The surface this binder covers on its target, a bacterial SUI1 domain-containing protein, is built from exposed strand edges, the side of a helix, and loops rich in glycine, lysine and arginine. The binder is a 77-residue minibinder.

Target sequence: MSSKRNQSKSIAYQEFGDRSNPEALERSVPDLPPQQQNIRIQATRSGRKGKTVTVMTGFQHSPETLNKLLKQLKSQCGSGGTVKEDTLEIQGDHRQKLLTVLGDLGYKVKISGG

Starting binder sequence: QPDYLKLRVRPKGSSGPWSTLYLTDDIEGEDARAVNRAIRRAKKGKATEEDLKAIAEYIFYMYPEYDDDMEMYIVNQ

In silico complex, binder last:
């Protein structure tokens, strides 16, 4: 439990300059067809100032496919975003837009809490 | 070459697993210019200490689970 706000942050910066095989450590996640993936979309107040972020979960894709998909979705939303593990995040509330776009791509999509 | 900066992060002092983040230099909002520049420089292996701090502050701001302490490592690609 932090006893100091923002002053207790401890950040270690280390580049992995090692060419040791990240692929040997990397879990292969097969790409399933979109029709076999159930995607949940929710807007959440992520971050300390309550910024809205649209979070998409349930993907079954490799990291490469996730990053390519996110690039397309960010373009459709006009907003930045991040891949975190198997989750896609886009700044702002884009639930309806992403429901349409992912549905058009063939995913089974649902807005959580709706 | 990927178009993203690959990071591994976890709370400092945790022995738990790392989370992998993939950032691009298209962040929106106030002061996003500094973070986007930091991401671009980090992708080229040219991040200064201030660049790394800007990236870490963004991650800390976005992900409250790192509220105590955070370890962050750039993954070379």
């Amino acid at each position: 439990m932090s006893s100091k706000r923002n002053q207790s942050k401890s950040i270690a910066y280390q580049e992995f300059g090692d060419r040791s095989n990240p692929e040997a450590l990397e879990r292969s996640v097969p790409d399933l067809p979109p029709q076999q993936q159930n995607i949940r979309i929710q807007a959440t107040r992520s971050g300390r100032k309550g910024k809205t972020v649209t979070v998409m979960t349930g993907f079954q894709h490799s990291p490469e496919t996730l990053n390519k998909l996110l690039k397309q979705l960010k373009s459709q939303c006009g907003s930045g975003g991040t891949v975190k593990e198997d989750t896609l995040e886009i700044q702002g509330d884009h639930r309806q837009k992403l429901l349409t776009v992912l549905g058009d791509l063939g995913y089974k999509v649902k807005i959580s809490g709706g | 070459q990927p178009d993203y900066l690959k990071l591994r992060v976890r709370p400092k002092g945790s022995s738990g697993p790392w989370s992998t983040l993939y950032l691009t230099d298209d962040i929106e909002g106030e002061d996003a210019r500094a973070v986007n520049r930091a991401i671009r420089r980090a992708k080229k292996g040219k991040a200064t200490e201030e660049d790394l701090k800007a990236i870490a502050e963004y991650i800390f701001y976005m992900y409250p689970e790192y509220d105590d302490d955070m370890e962050m490592y750039i993954v070379n690609q």

At the start, Thr20 and Tyr22 in the binder's second strand pair with the backbone of target Glu85 and Val83, while Met72 in its third strand pairs with target Ala12. Its second helix lies against the target loop running from Ser46 to Lys51. All structures and outcomes here come from computational prediction, with no assay behind them. Every edit is to the binder, made on the best design so far and compared with it.

Does Tyr61→Glu retain less affinity than the starting design? No, it is predicted to hold more, and the edit is carried forward. The tyrosine, in the second helix, rests against target Lys49 and Lys51, whereas the glutamate makes a backbone hydrogen bond with target Arg48. A negative side chain plausibly suits such a positively charged loop.

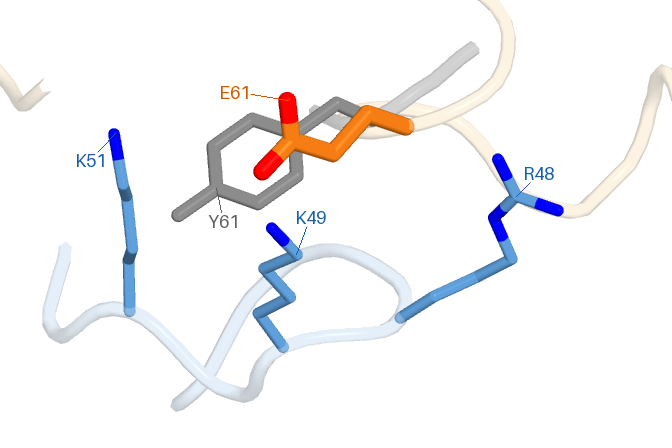
Tyr61→Glu, with the old side chain in gray, the new one in orange, and target Arg48, Lys49 and Lys51 in blue. Here and below, any dashes link polar atoms that lie close in one sampled model; only those that persist from model to model count as bonds in the text.

Is Asp26→Tyr + Ile74→Arg a gain or a loss for binding? Seemingly a large loss, by the prediction. Loop residue 26 trades its salt bridge with target Lys74 for a hydrogen bond to Gln91. In the third strand, residue 74 gives up backbone pairing with target Gln14 and leans on Tyr13. The binder shifts and loses hydrogen bonds to the target's Ser46 loop, though neither edit can be blamed alone.

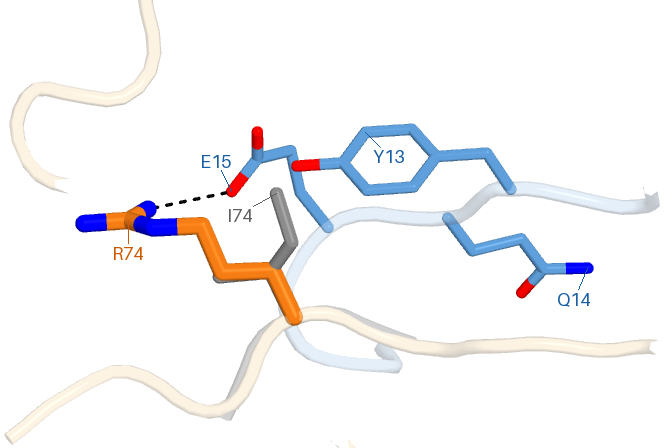
Ile74→Arg beside target Tyr13, Gln14 and Glu15.

Would swapping in Asp3→Trp + Tyr63→Lys improve our binder? No, it is a large predicted setback. Both positions are in loops, where Asp3 forms a salt bridge with target Lys71, and Tyr63 lies against target Lys84 and hydrogen-bonds to Glu89. The variant cannot be placed reliably on the target, so its contacts are unknown. Removing an acid and adding a lysine near target lysines may be unfavorable.

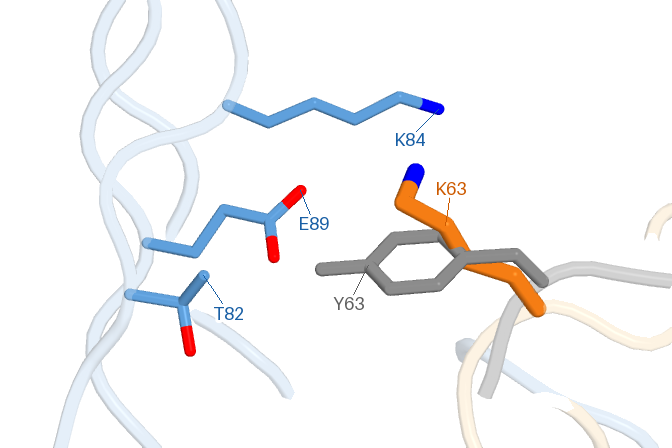
Tyr63→Lys laid onto the earlier design's pose, with target Thr82, Lys84 and Glu89.

Does Leu21→Asp + Met62→Phe retain less affinity than the best design so far? Yes, far less is predicted. Leu21, in the second strand, touches target Lys84, and Met62, in the second helix, bonds through its backbone to target Ser46 and Gly47. No trustworthy arrangement of the new complex emerges. Aspartate is a poor strand former and phenylalanine is bulkier and stiffer than methionine, so either could be responsible.

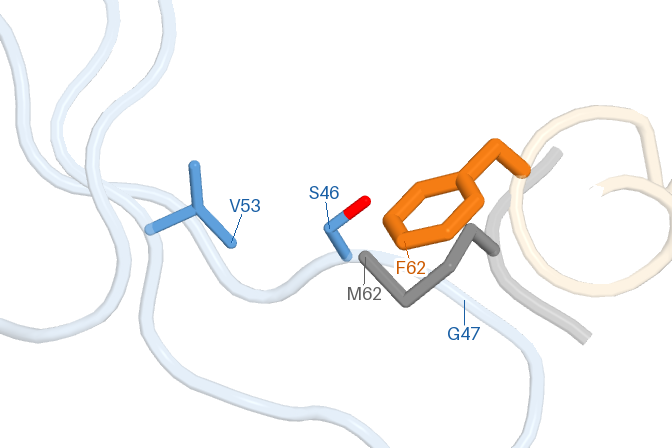
Met62→Phe overlaid on the earlier design's pose, with target Ser46, Gly47 and Val53.

Does Asp68→Thr + Met70→Gln count as a gain or a loss? The prediction points to a loss. Loop residue Asp68 grazes target Lys9, and Met70, in the third strand, brushes target Ser10 through Ala12. Neither replacement keeps a consistent contact, and binder Met62 loses its backbone bonds to target Ser46 and Gly47. Lightly engaged residues may still help position their neighbors.

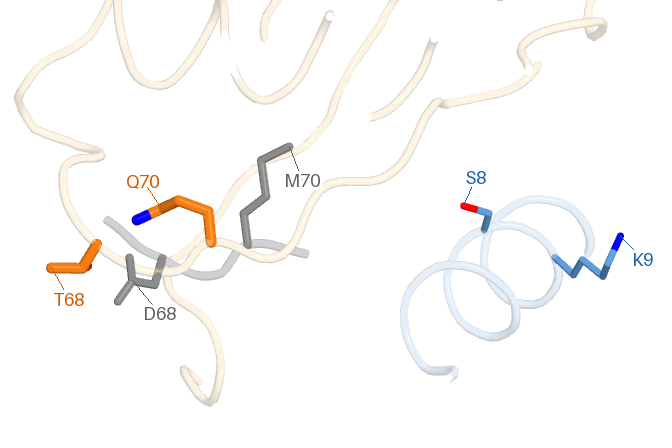
Asp68→Thr + Met70→Gln near target Ser8 and Lys9.

Would switching to Lys53→His + Met70→Leu be an improvement? Yes, a predicted improvement, and both edits are kept. Residue 53, in the second helix, only skims target Ile11 before and after. Leu70 turns methionine's glancing contact into backbone pairing with target Ala12, although binder Met62 loses its bond to target Gly47. Leucine may seat the third strand better, but its effect cannot be separated from the histidine's.

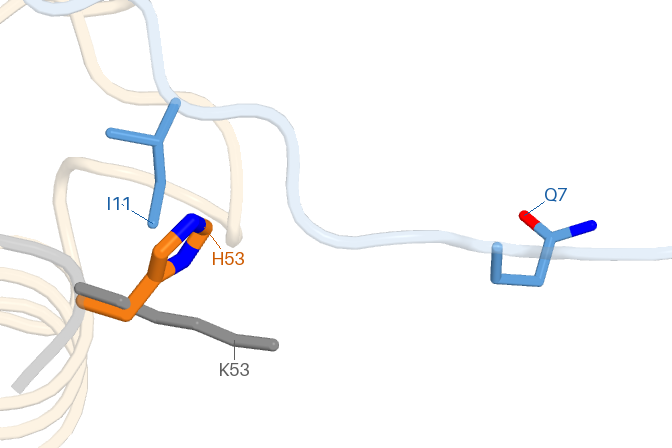
Lys53→His with target Gln7 and Ile11.

Does Tyr58→Phe + Glu61→Asn hold less affinity than the new best design? Yes, it is predicted to hold less. Within the second helix, Phe58 sits more firmly on target Thr82 than the tyrosine does. Asn61 moves its backbone bond from target Arg48 to Gly47 and still touches Lys49, but a neutral amide cannot keep the salt bridge that Glu61 makes with that lysine. The missing charge is a plausible cause.

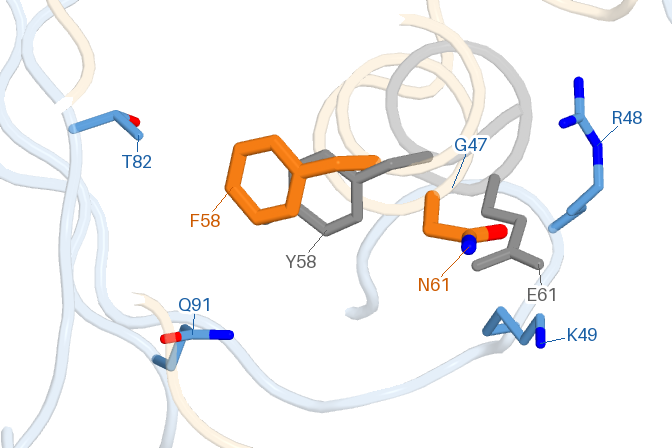
Tyr58→Phe + Glu61→Asn among target Gly47, Arg48, Lys49, Thr82 and Gln91.

Is binding better or worse off with Arg10→Gln + Ser19→Tyr? Much worse, as modelled. Residue 10, in the first strand, has no lasting target contact in either form, and residue 19, in the second, stays at the fringe near target Glu85. Yet the binder moves, parting its Asp26 from target Gly80 and its Glu28 from target Gln91. The edited residues' own contacts do not explain this.

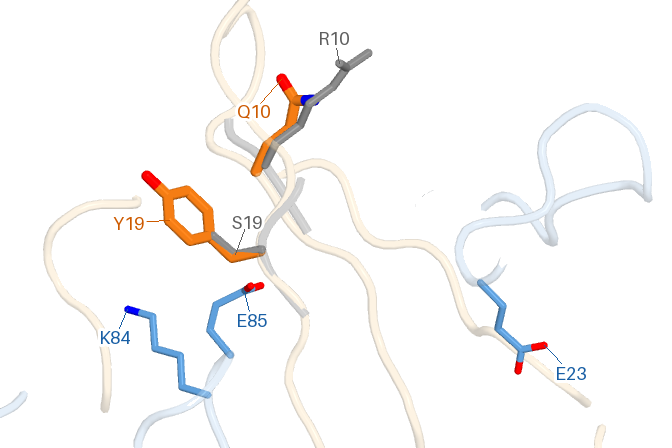
Arg10→Gln + Ser19→Tyr with target Glu23, Lys84 and Glu85.

Would trading the best design so far for Glu28→Gln + Asp68→Gln help? No, the prediction is a setback. Glu28 hydrogen-bonds with target Lys51, Gly80 and Gln91; in the shifted complex, Gln28 keeps only the backbone bond to Gln91. Asp68, which by now has a salt bridge with target Arg48, becomes a glutamine with no regular partner. Both edits strip negative charge from binder loops, which probably suits this basic surface poorly.

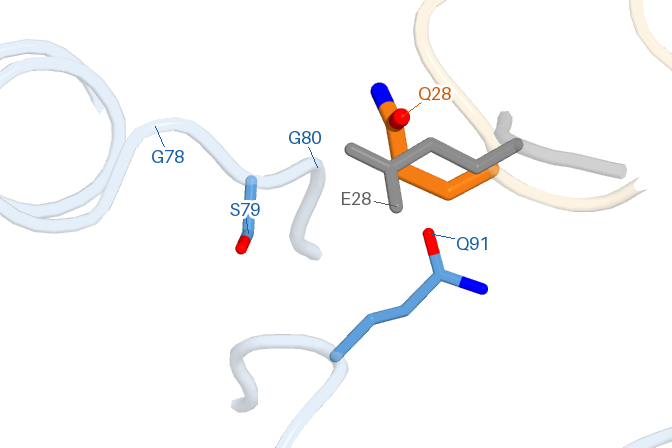
Glu28→Gln beside target Gly78, Ser79, Gly80 and Gln91.

Does Trp18→Tyr + Phe60→Tyr give up any affinity? No, it is expected to retain about the same, and the edits are not kept. Loop residue 18 loses its hydrogen bond to target Glu23 and merely brushes Glu85. In the second helix, either ring at position 60 lies against target Lys9 and Ile11. These aromatic exchanges appear to be tolerated together.

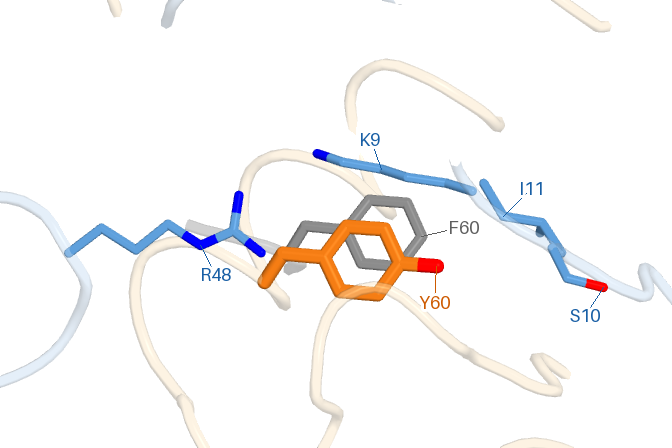
Phe60→Tyr with target Lys9, Ser10, Ile11 and Arg48.

Is Ile74→Val a gain or a loss? Seemingly neither: the prediction is a wash, so isoleucine stays. This third-strand residue now only grazes target Gln14, and valine grazes Gln14 and Phe16. Both side chains are branched, hydrophobic and comfortable in strands, which may be why dropping a carbon matters so little.

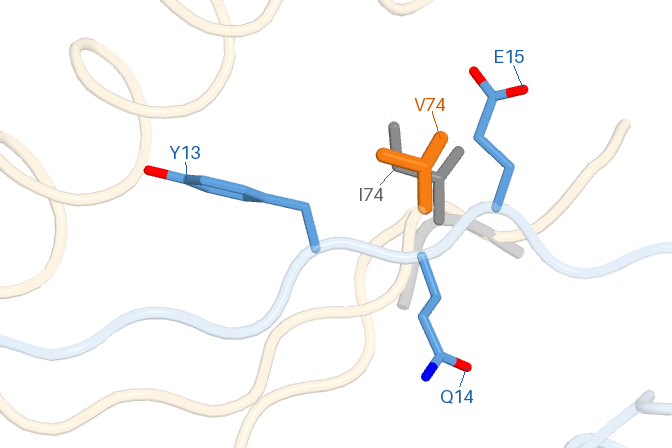
Ile74→Val next to target Tyr13, Gln14 and Glu15.

Would adopting Glu28→Lys improve the design? No, it is a computed setback. The lysine keeps the backbone bond to target Gln91 and touches Ser79, but the glutamate's bonds to target Lys51 and Gly80 disappear. Because this loop edit comes alone, it shows that position 28 matters. With the earlier glutamine result, it suggests a preference for negative charge here.

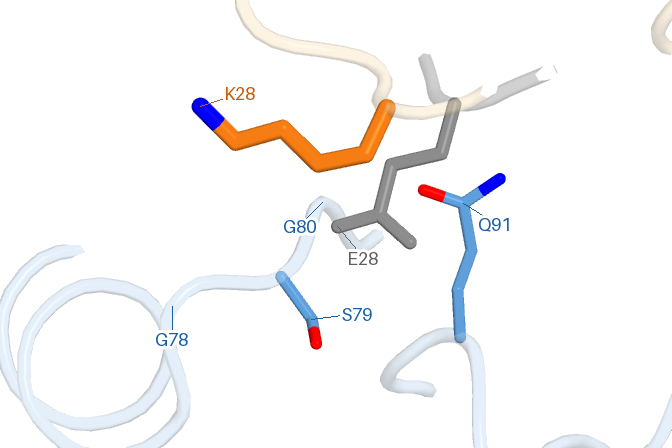
Glu28→Lys with target Gly78, Ser79, Gly80 and Gln91.

Does Lys12→Gln + Asp68→Glu retain less affinity? Yes, the predicted affinity falls. Loop residue 12 stays against target Ala12 and gains a hydrogen bond to Ser10. Glu68 also bonds to target Ser10, through the backbone, and touches Lys9, but it abandons aspartate's salt bridge with target Arg48. The charge at 68 is unchanged, so side-chain length may matter, although the partner edit could also be the cause.

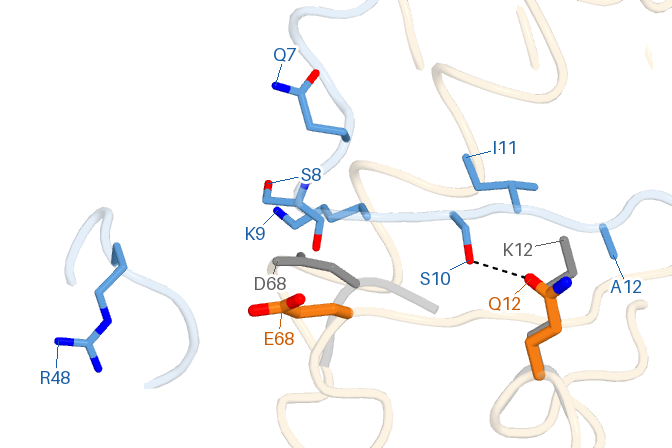
Lys12→Gln + Asp68→Glu with target Gln7 through Ala12 and Arg48.

Does binding gain or lose from Tyr4→Thr + Trp18→Arg? It is predicted to lose heavily. Thr4 hardly reaches target Asn67, on which the tyrosine rests, and Arg18 lacks tryptophan's hydrogen bond to target Glu23. The binder shifts, and its Thr24 stops hydrogen-bonding to target Lys74. Since Tyr18 also lacks the Glu23 bond at no evident cost, likelier explanations are the removal of aromatic bulk from these loops or the added positive charge.

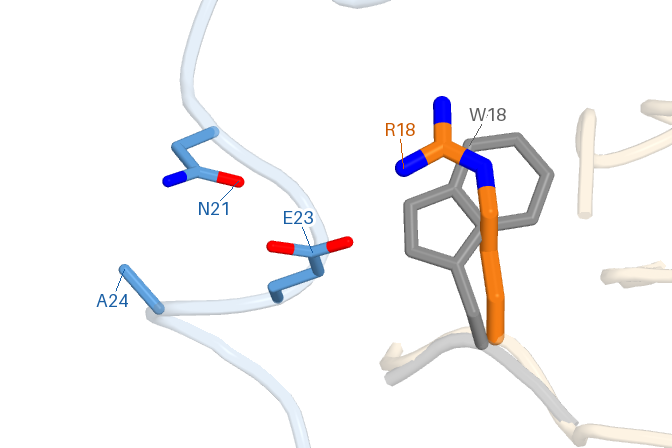
Trp18→Arg near target Asn21, Glu23 and Ala24.

Would moving to Tyr63→His give us a better binder? No, it is a predicted step back. Histidine preserves this loop position's contact with target Lys84 and its hydrogen bond to Glu89, but not tyrosine's snug fit against Glu89. Farther off, binder Glu28 loses contacts with target Gly80 and Gln91. The larger ring seems to supply something that a hydrogen bond alone does not.

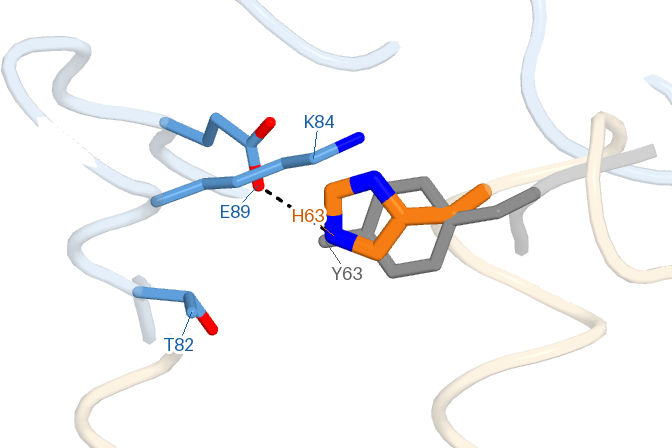
Tyr63→His beside target Thr82, Lys84 and Glu89.

Does Ile27→Gln leave the binder with less affinity? No, about the same is predicted, and the edit is set aside. Where isoleucine only skims target Gln91, glutamine reaches from its loop to lie on target Gly80 and hydrogen-bond to the backbone of Gly81. The binder repositions, gaining some contacts and losing others, including that of its Tyr22 with target Asn67. The changes may simply cancel.

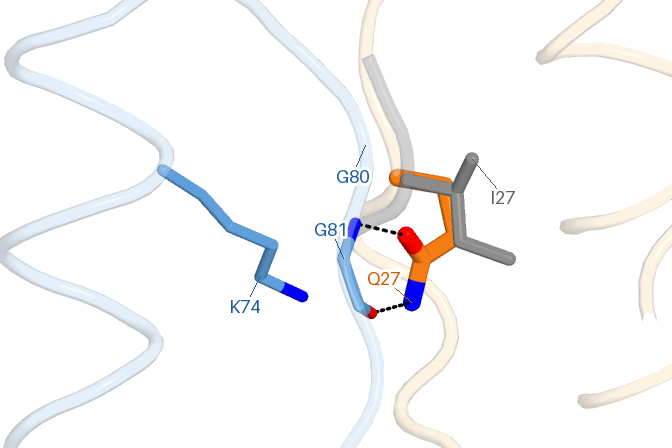
Ile27→Gln with target Lys74, Gly80 and Gly81, the old binder laid onto the new pose.

Is Lys12→Phe + Glu61→Lys a gain or a loss for binding? The computed result is a large loss. Phe12 keeps the loop's contact with target Ala12 but not Ser10. On the second helix, Lys61 forfeits both the backbone bond to target Arg48 and the salt bridge with Lys49. Repulsion from that basic loop would fit the other results at position 61, though Phe12 may contribute.

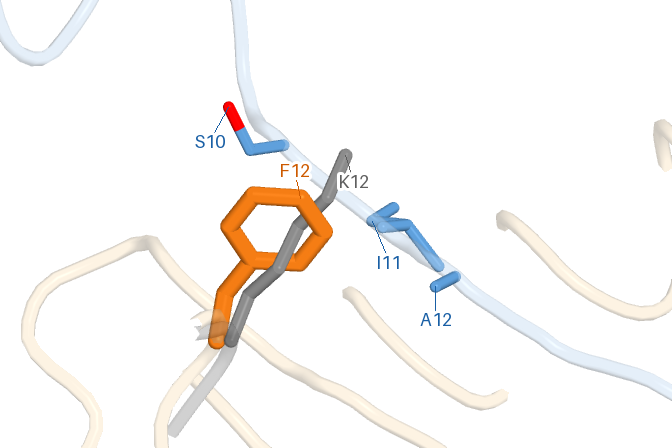
Lys12→Phe with target Ser10, Ile11 and Ala12.

Would swapping in Ile27→Asn + Asp69→Gly improve on the best design so far? Yes, an improvement is predicted, and both loop edits are kept. Like glutamine before it, Asn27 meets target Gly80 and bonds to the backbone of Gly81, but it also hydrogen-bonds to target Lys74. Residue 69 remains marginal, near target Ser10, and as the binder shifts, its Tyr4 gains a bond to target Glu64. The shorter amide may fit better, or glycine may let its loop relax; the pair leaves this open.

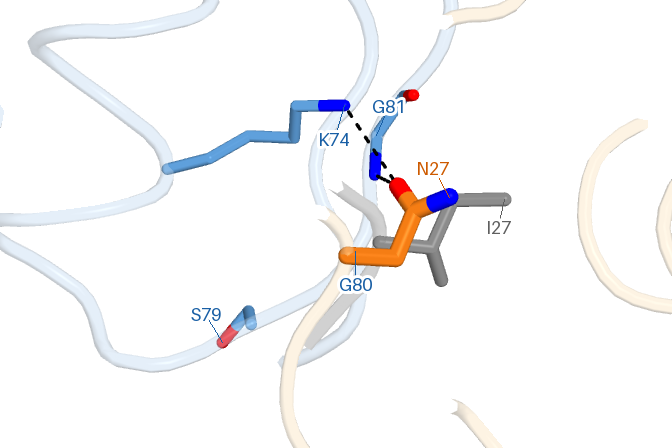
Ile27→Asn with target Lys74, Ser79, Gly80 and Gly81, the old binder overlaid on the new pose.

That design is the best overall, carrying Ile27→Asn + Lys53→His + Tyr61→Glu + Asp69→Gly + Met70→Leu. It is predicted to bind far better than the start, and its interface is modelled with confidence.

Final binder sequence: QPDYLKLRVRPKGSSGPWSTLYLTDDNEGEDARAVNRAIRRAKKGKATEEDLHAIAEYIFEMYPEYDDGLEMYIVNQ

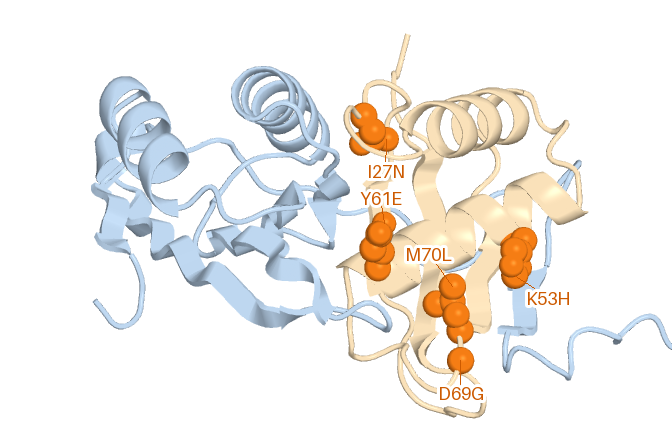
The whole final complex, with the target in pale blue, the binder in pale orange, and side chains that differ from the start as orange spheres.

What does this target want from a binder? The predictions favor a design that pairs backbones in two places: binder Thr20 and Tyr22 with target Glu85 and Val83, and binder Leu70 with target Ser10 and Ala12. Around that frame they favor acidic side chains. The clearest cases, each supported by a lone edit, are binder Glu61, which ends up in a salt bridge with target Lys49, and binder Glu28, beside the target's Gly78 to Gly80 loop. Aspartate also looks worth keeping at binder positions 26 and 68, though that evidence comes from paired edits.

At binder position 63, tyrosine is favored over histidine for lying across target Thr82, Lys84 and Glu89. Asparagine at 27 offers a short polar group to target Lys74 and Gly81, but it shares its credit with binder Gly69, just as Leu70 does with His53. Conservative changes at binder positions 18, 60 and 74 make little predicted difference.

The predictions argue against new positive charge near this basic surface: every design that introduces a lysine or arginine fares worse, although only Glu28→Lys does so alone. They also suggest caution in replacing binder Tyr4, Leu21 or Met62, whose aromatic or hydrophobic side chains lie against the target and whose substitution, always in paired edits, accompanies large losses in predicted binding.